Q: How does a nanobody grip a site where greasy and aromatic side chains lie beside acidic ones? This one is on a PKD domain-containing protein from Agromyces.

The target: MQRSQPRPEPVGEFDSDEAEPDAPARPTAPPSDLCSPLDLADCVFVGAEPEPAPAGEPAVTMRDIASFRPGAPGNAMEPSGWAVVGLPANFMAEASVQTRSGTLLGRSAEVRFHPVGYRWTHSDGAAVQASAPGATWEQLGQAEFTATATSHAYAASGEYTVDLTVVYVAEYRFDGSVWRWIDGTLSVPGAPQSVLVGEFDTVLVTGDCHAAPDGPGC

The starting nanobody, numbered sequentially along its chain: QVQLVESGGGLVQAGGSLRLSCAASGATSTLRLVTWFRQAPGKEREFVAAVGTLLGITTYLPSVKGRFTISRDNAKNTVYLQMSSLKPEDTAVYYCGGARRITLFGPELYDYWGQGTQVTVSS

Predicted starting complex, target first:
């Protein structure tokens, strides 16, 4: 599976509030008994809305829709670009439902991609998997530097990278017909996030927030 | 011991550009972070930008992100601050700090300092 590069634009939020005006019922992350969070590549879809391919027509595969691939997901964090040794940093994916138009098996078609799984791979060897993209500490209603479902705490100071992979399920339709599921999943990597991880010092706790406005205790 | 020497300051009109240099000498292999701070008259020292010495990972003060770029040249043991779209509020003495471990933002955590270079941005 191929990926689009995310833009290197400013970050700040894990999810653009670019909701479709009347979003249809969509497949959610599969129930845990049908899909392991540790191995999202083989998840079985259990959506109820789209129909199977009609009898007598070839099934559309993920290979058939390669040219429709979704845009690269955003890979954001807070604090932005840095973390404190031993304290959680919070990671968020920017991925949304995306509809792409094009030619599928010689016919005009739309393909709609739904993000259903997220994996962060940290260069310290840790991996974090989630069924949701994450949210800021403020959106979650919790204190900064506390653990979230998508957080990570680094044990040592240093320079680290974090890779995001978003897992999509997809559905297609020809020229305004009904939506039909495509079997399987598509994994799309985002751009790596870079993290400077440093030791926390008493200067930050004594209120020197001017020099470090995003620092702990500010 | 590490010695840091800043250069490249001067007078420039708003909207202009300058490149500051921080030349390091001595036991430079012990550095893990090189950081630019600035201090305007009557104000506290302010973090501007930092670069890690192993992978070159950077971080920036939000108000300068997109206008300033920190970079390094390992062959010359020199760290640069390319400043563009300069504003009068960027007027300050710019200091280069070096640390043997990555430390976040506080100037008291740095092991080595240069003498500073003046940047003046006129209206």
């Amino acid at each position: 599976m191929q990926r689009s590069q995310p833009r290197p634009e400013p970050v700040g939020e894990f999810d653009s509030d670019e909701a479709e005006p009347d979003a249809p019922a969509r497949p959610t992350a599969p129930p845990s008994d049908l899909c392991s969070p540790l191995d999202l590549a083989d998840c079985v879809f259990v959506g109820a809305e789209p129909e199977p391919a009609p009898a007598g027509e070839p099934a559309v595969t993920m290979r058939d829709i390669a040219s429709f691939r979704p845009g690269a997901p955003g890979n954001a964090m807070e604090p932005s670009g840095w973390a404190v040794v031993g304290l959680p940093a919070n990671f968020m994916a920017e991925a949304s439902v995306q509809t792409r138009s094009g030619t599928l098996l010689g016919r005009s078609a739309e393909v709609r991609f739904h993000p259903v799984g997220y994996r962060w791979t940290h260069s310290d060897g840790a991996a974090v998997q989630a069924s949701a993209p994450g949210a800021t500490w403020e959106q979650l209603g919790q204190a900064e530097f506390t653990a979230t479902a998508t957080s990570h705490a680094y044990a040592a100071s240093g320079e680290y990278t974090v890779d995001l992979t978003v897992v999509y399920v997809a559905e297609y339709r020809f020229d305004g017909s009904v939506w039909r599921w495509i079997d399987g999943t598509l994994s799309v990597p985002g751009a790596p996030q870079s993290v400077l991880v440093g030791e926390f010092d008493t200067v930050l706790v004594t209120g020197d927030c001017h020099a470090a406005p995003d620092g702990p205790g500010c | 011991q590490v010695q840091l020497v800043e250069s490249g300051g001067g007078l420039v009109q708003a909207g202009g550009s300058l490149r500051l240099s921080c030349a390091a000498s001595g036991a430079t292999s012990t550095l893990r972070l090189v950081t630019w701070f600035r201090q305007a008259p009557g104000k506290e020292r302010e973090f501007v930008a930092a670069v890690g010495t192993l992978l070159g990972i950077t971080t920036y003060l939000p108000s300068v992100k997109g206008r300033f770029t920190i970079s390094r040249d390992n062959a010359k043991n020199t760290v640069y601050l390319q400043m563009s779209s300069l504003k009068p509020e960027d007027t300050a003495v710019y200091y280069c700090g070096g640390a043997r471990r990555i430390t976040l933002f506080g100037p008291e955590l740095y092991d080595y300092w240069g003498q500073g270079t003046q940047v003046t941005v006129s209206s």

A: It has to cover nonpolar target residues such as W82 and L196 while giving polar partners to E159 and E199. Initially, the CDR2 backbone hydrogen-bonds to E159, and CDR3 reaches W82 and E199. Every structure and outcome here reflects a computer's prediction of the interface, not a laboratory measurement.

Q: What happens if the nanobody changes I to L at position 57 and I to G at position 102?

A: The calculation strongly disfavors this candidate, and no reliable pose emerges. In the parent sequence, CDR2's I57 packs against target E159, Y160 and S194 through L196, while CDR3's I102 covers target G158 and G198. Leucine branches differently and glycine has no side chain, so either could undo that fit.

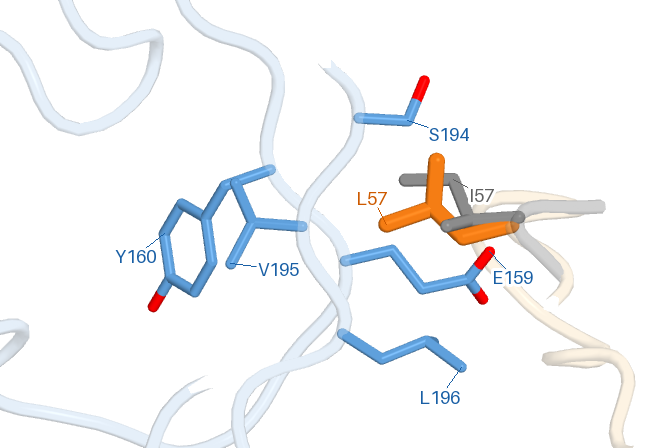
I to L at position 57, overlaid on the parent pose near E159, Y160 and L196, with the old side chain gray, the new orange and target residues blue. Throughout, dashed lines are the polar contacts of just the one model drawn; only those that persist from model to model count as bonds in the text.

Q: And L to R at position 55, with I to L at position 57?

A: Again a large predicted loss, with no dependable pose. CDR2's L55 lies against target E159 and hydrogen-bonds to it through the backbone. Arginine might seem to suit an acid, but any benefit fails to rescue this pair.

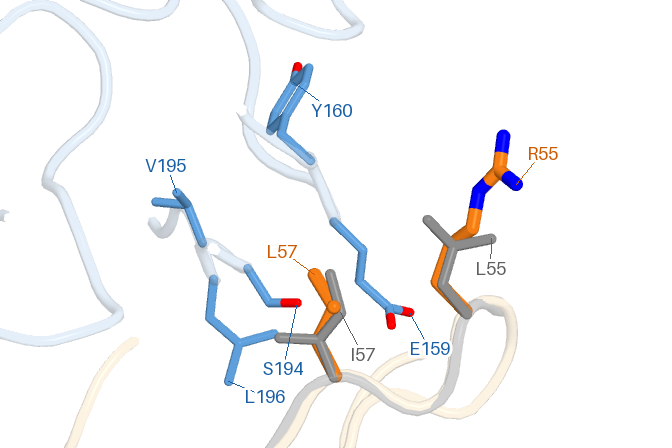
L to R at position 55 and I to L at position 57, overlaid on the parent pose beside E159, Y160 and L196.

Q: What about I to V at position 57 and I to L at position 102?

A: This candidate is far inferior by the score and cannot be placed confidently. Valine shortens one packing side chain and leucine reshapes the other, suggesting that greasiness alone is insufficient in at least one spot.

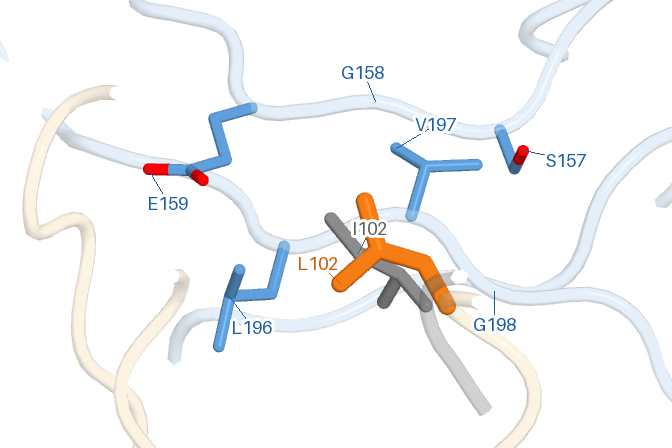
I to L at position 102, near G158, L196 and G198.

Q: Next, R to K at position 101 and L to R at position 109, both in CDR3?

A: The modelled interface improves greatly, and this becomes the parent sequence. K101 keeps the salt bridge to target E199. Where L109 only grazed target D201, R109 packs against it and forms salt bridges with both acids. The binder's L104 also gains a backbone hydrogen bond to E199. The added charge pairing is a plausible cause, though the changes come together.

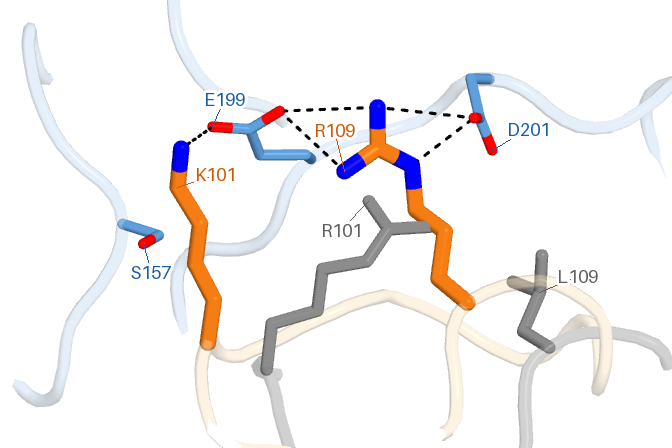
R to K at position 101 and L to R at position 109, with S157, E199 and D201.

Q: How about L to E at position 54 and G to S at position 106?

A: A predicted gain, so both are carried forward. The contacts do not explain it. E54 keeps the backbone hydrogen bond to target E159 but brings a like charge close, and position 106 has no persistent contact before or after. The binder also loses K101's packing and L104's hydrogen bond with E199.

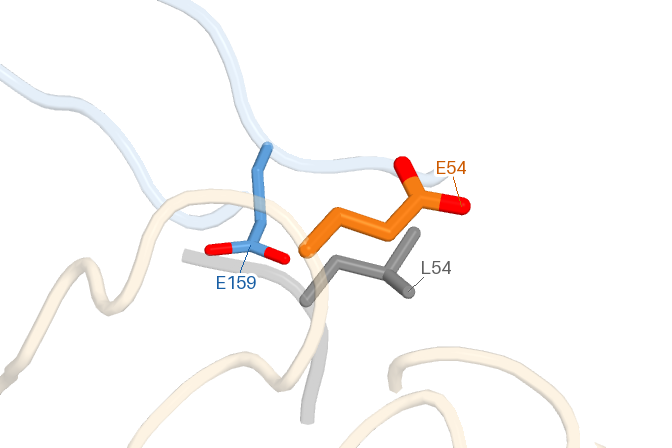
L to E at position 54, beside E159.

Q: What follows from F to V at position 105 and P to A at position 107?

A: The modelled interface deteriorates sharply. CDR3's F105 rests on target W82, whereas V105 meets target P216 in a shifted pose. Packing is also lost between I57 and target Y160, and between R109 and target D201. Losing the aromatic pairing may be responsible, although proline, without steadily touching the target, could be bracing the loop.

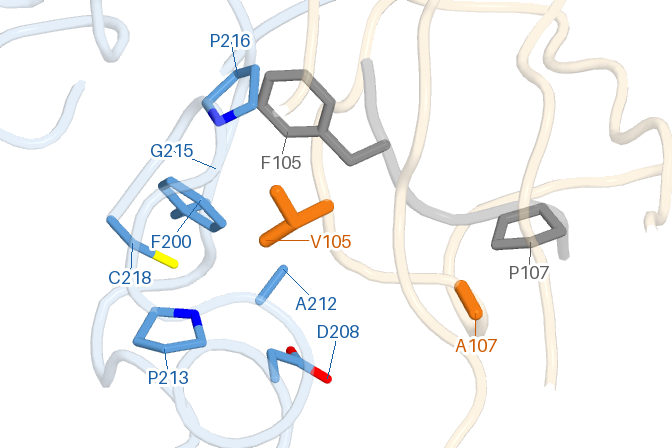
F to V at position 105 and P to A at position 107, with F200, P213 and P216.

Q: Suppose L to F at position 33 accompanies F to S at position 105?

A: It is heavily disfavored by the calculation, leaving no trustworthy pose. CDR1's L33 touches target L196, where a ring may be too bulky, and small, polar serine cannot cover target W82 as phenylalanine does.

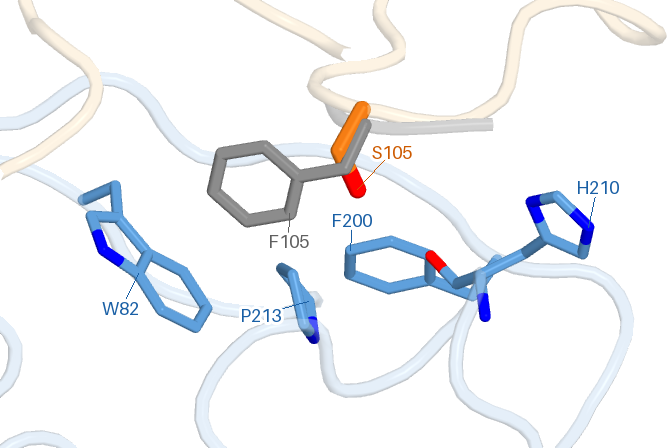
F to S at position 105, overlaid on the parent pose near W82 and F200.

Q: On the current parent sequence, what of I to L at position 57 and I to G at position 102?

A: The predicted loss is large here too, and the pose is unresolved. The intervening gains evidently cannot offset altering I57's broad packing and removing I102's side chain from target G158.

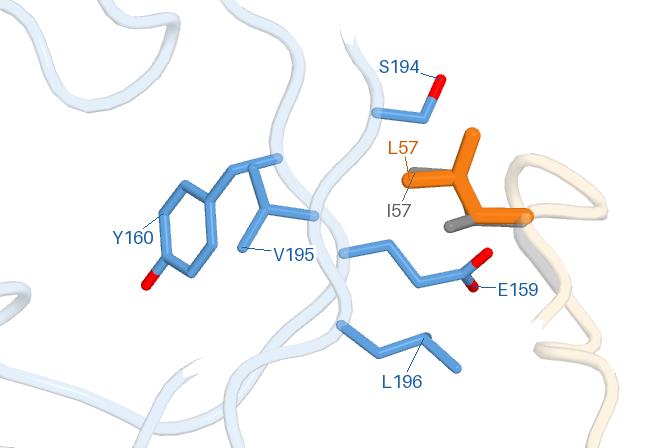
I to L at position 57, overlaid on the parent pose by E159, Y160 and L196.

Q: And A to D at position 50, with T to P at position 103?

A: That is much inferior by the score, with no settled pose. The binder's A50 just brushes target L196, and T103 brushes target G198 and E199. Aspartate would put charge beside a greasy residue, while proline could distort the backbone next to I102's hydrogen bond with E199.

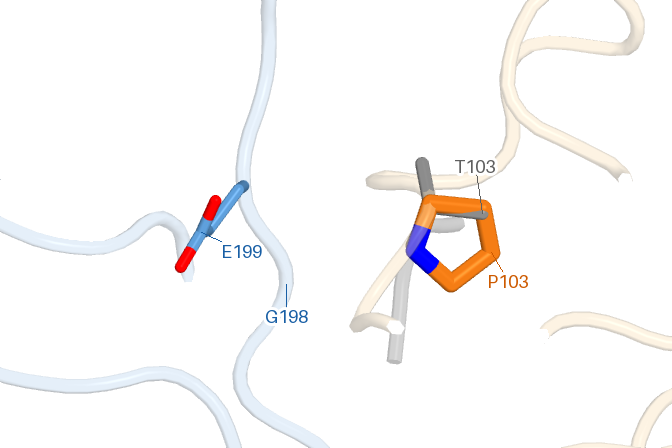
T to P at position 103, overlaid on the parent pose near G198 and E199.

Q: What about E to Q at position 54 and G to R at position 56?

A: The calculation disfavors it strongly and finds no convincing pose. Both parent residues hydrogen-bond to target E159 through their backbones. Since position 54 accommodates leucine and glutamate, suspicion falls on replacing glycine, which may let the loop turn tightly around the acid.

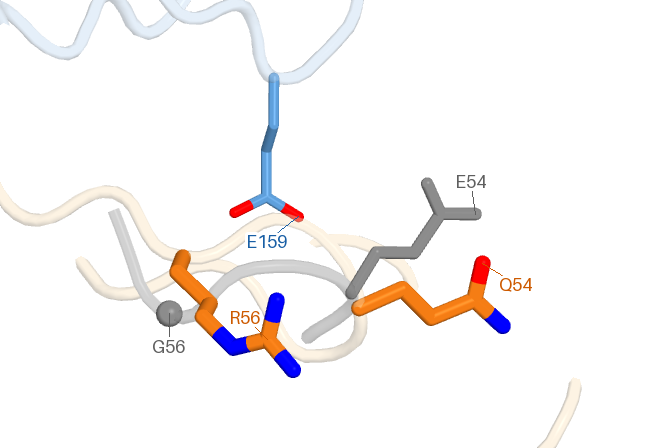
E to Q at position 54 and G to R at position 56, overlaid on the parent pose around E159.

Q: Then G to L at position 56 and I to L at position 102?

A: A steep predicted loss, with the placement uncertain. Leucine could strain the turn at target E159 or fit poorly over target G158. Each position also figures in other losing pairs, so blame cannot be assigned.

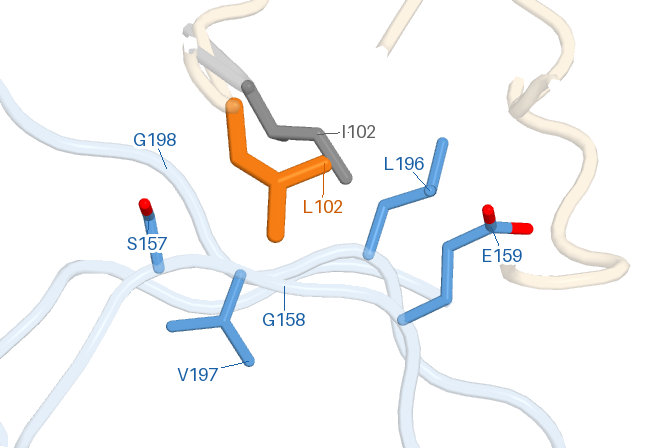
I to L at position 102, overlaid on the parent pose near G158, L196 and G198.

Q: How does T to D at position 53 fare with I to K at position 102?

A: Far worse by the score, and without a credible pose. T53's backbone bonds to target E159, which aspartate might repel, although E54 is tolerated next door. Lysine brings charge where I102 makes nonpolar contact with target G158.

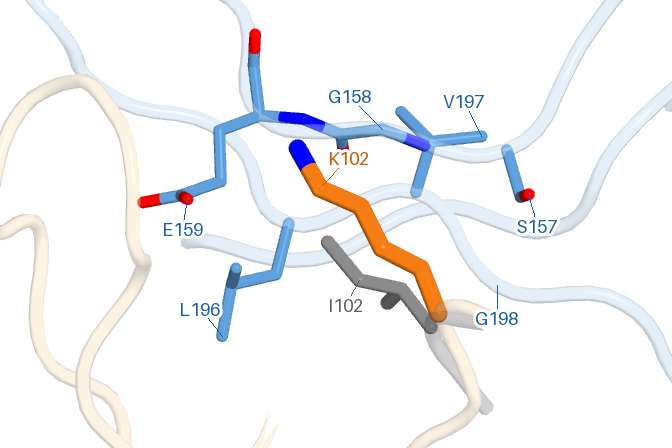
I to K at position 102, overlaid on the parent pose near G158, E159 and L196.

Q: And I to P at position 57, with T to Q at position 103?

A: The modelled interface deteriorates, and the pose shifts. Proline keeps much of the packing but loses target Y160 and, lacking an amide hydrogen, the bond to E159. Q103 reaches target F200, and the binder's L55 and T59 gain contacts. These apparently cannot repay the losses, which include K101's salt bridge and I102's backbone bond to target E199.

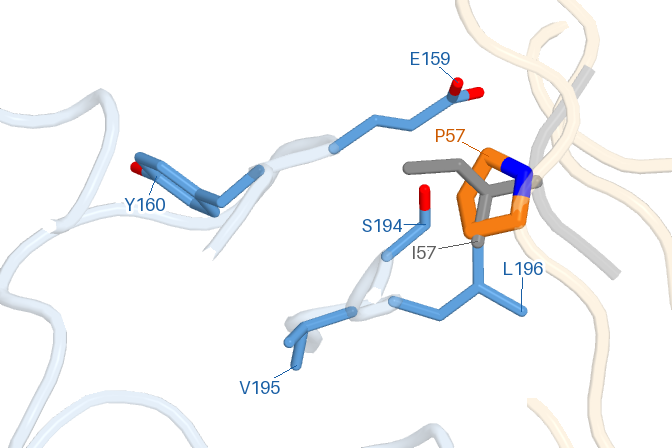
I to P at position 57, beside E159, Y160 and L196.

Q: What of A to L at position 50 and T to V at position 58, in CDR2?

A: This candidate is inferior by the score. L50 now packs against target L196, while V58 gives up threonine's faint touch there. The binder's P62, L104 and F105 add contacts, but I57 leaves target Y160. The extra bulk may disturb the existing fit.

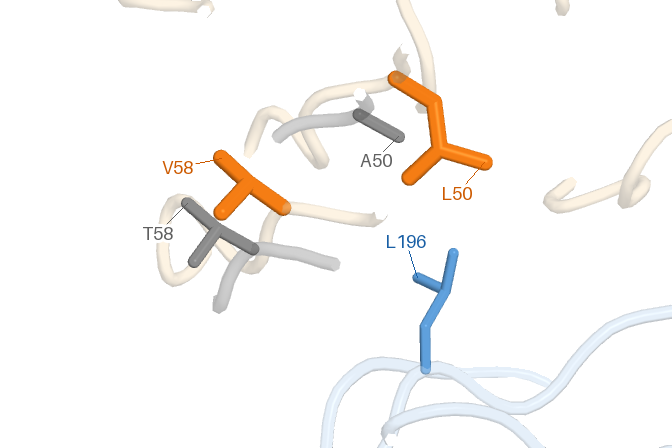
A to L at position 50 and T to V at position 58, near L196.

Q: And I to M at position 102, with T to V at position 103?

A: The calculation favors it, and both changes stay. M102 keeps target G158 and the backbone bond to E199 while reaching S157 and L196, perhaps because its unbranched chain is flexible. V103 has no lasting contact. As the pose shifts, the binder's R32 hydrogen-bonds to S157 and L104 meets L196, while L33's packing and K101's salt bridge disappear.

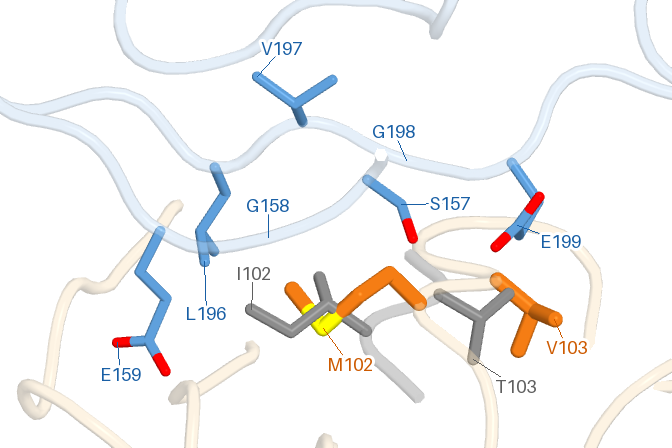
I to M at position 102 and T to V at position 103, with S157, G158, L196 and E199.

Q: Which sequence is best overall?

A: That last candidate, far superior to the start by the score, with a confidently modelled interface. It carries E54, K101, M102, V103, S106 and R109.

Its sequence: QVQLVESGGGLVQAGGSLRLSCAASGATSTLRLVTWFRQAPGKEREFVAAVGTELGITTYLPSVKGRFTISRDNAKNTVYLQMSSLKPEDTAVYYCGGARKMVLFSPERYDYWGQGTQVTVSS

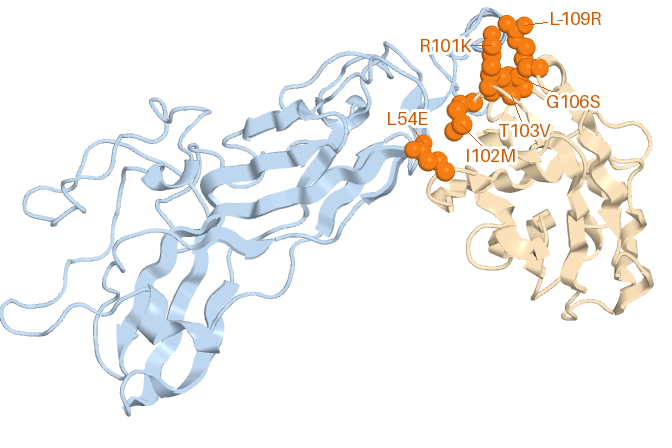
The final complex, with the target pale blue, the binder pale orange and changed side chains as orange spheres.

Q: What does this target want from a binder?

A: The predictions favor a CDR2 backbone, from position 53 through 57, that cradles target E159, with glycine at 56 and isoleucine at 57 against Y160 and S194 through L196. In CDR3 they favor flexible, nonpolar M102 over target G158 and L196, leucine at 104 and aromatic F105 on target W82, and positive R109 beside target D201. The binder's R32 and framework K65 add hydrogen bonds to target S157 and S80.

They disfavor candidates that replace G56, I57 or F105, put glycine, leucine or lysine at 102, or put aspartate or leucine at 50. Because every change comes paired, these preferences for individual positions remain inferences.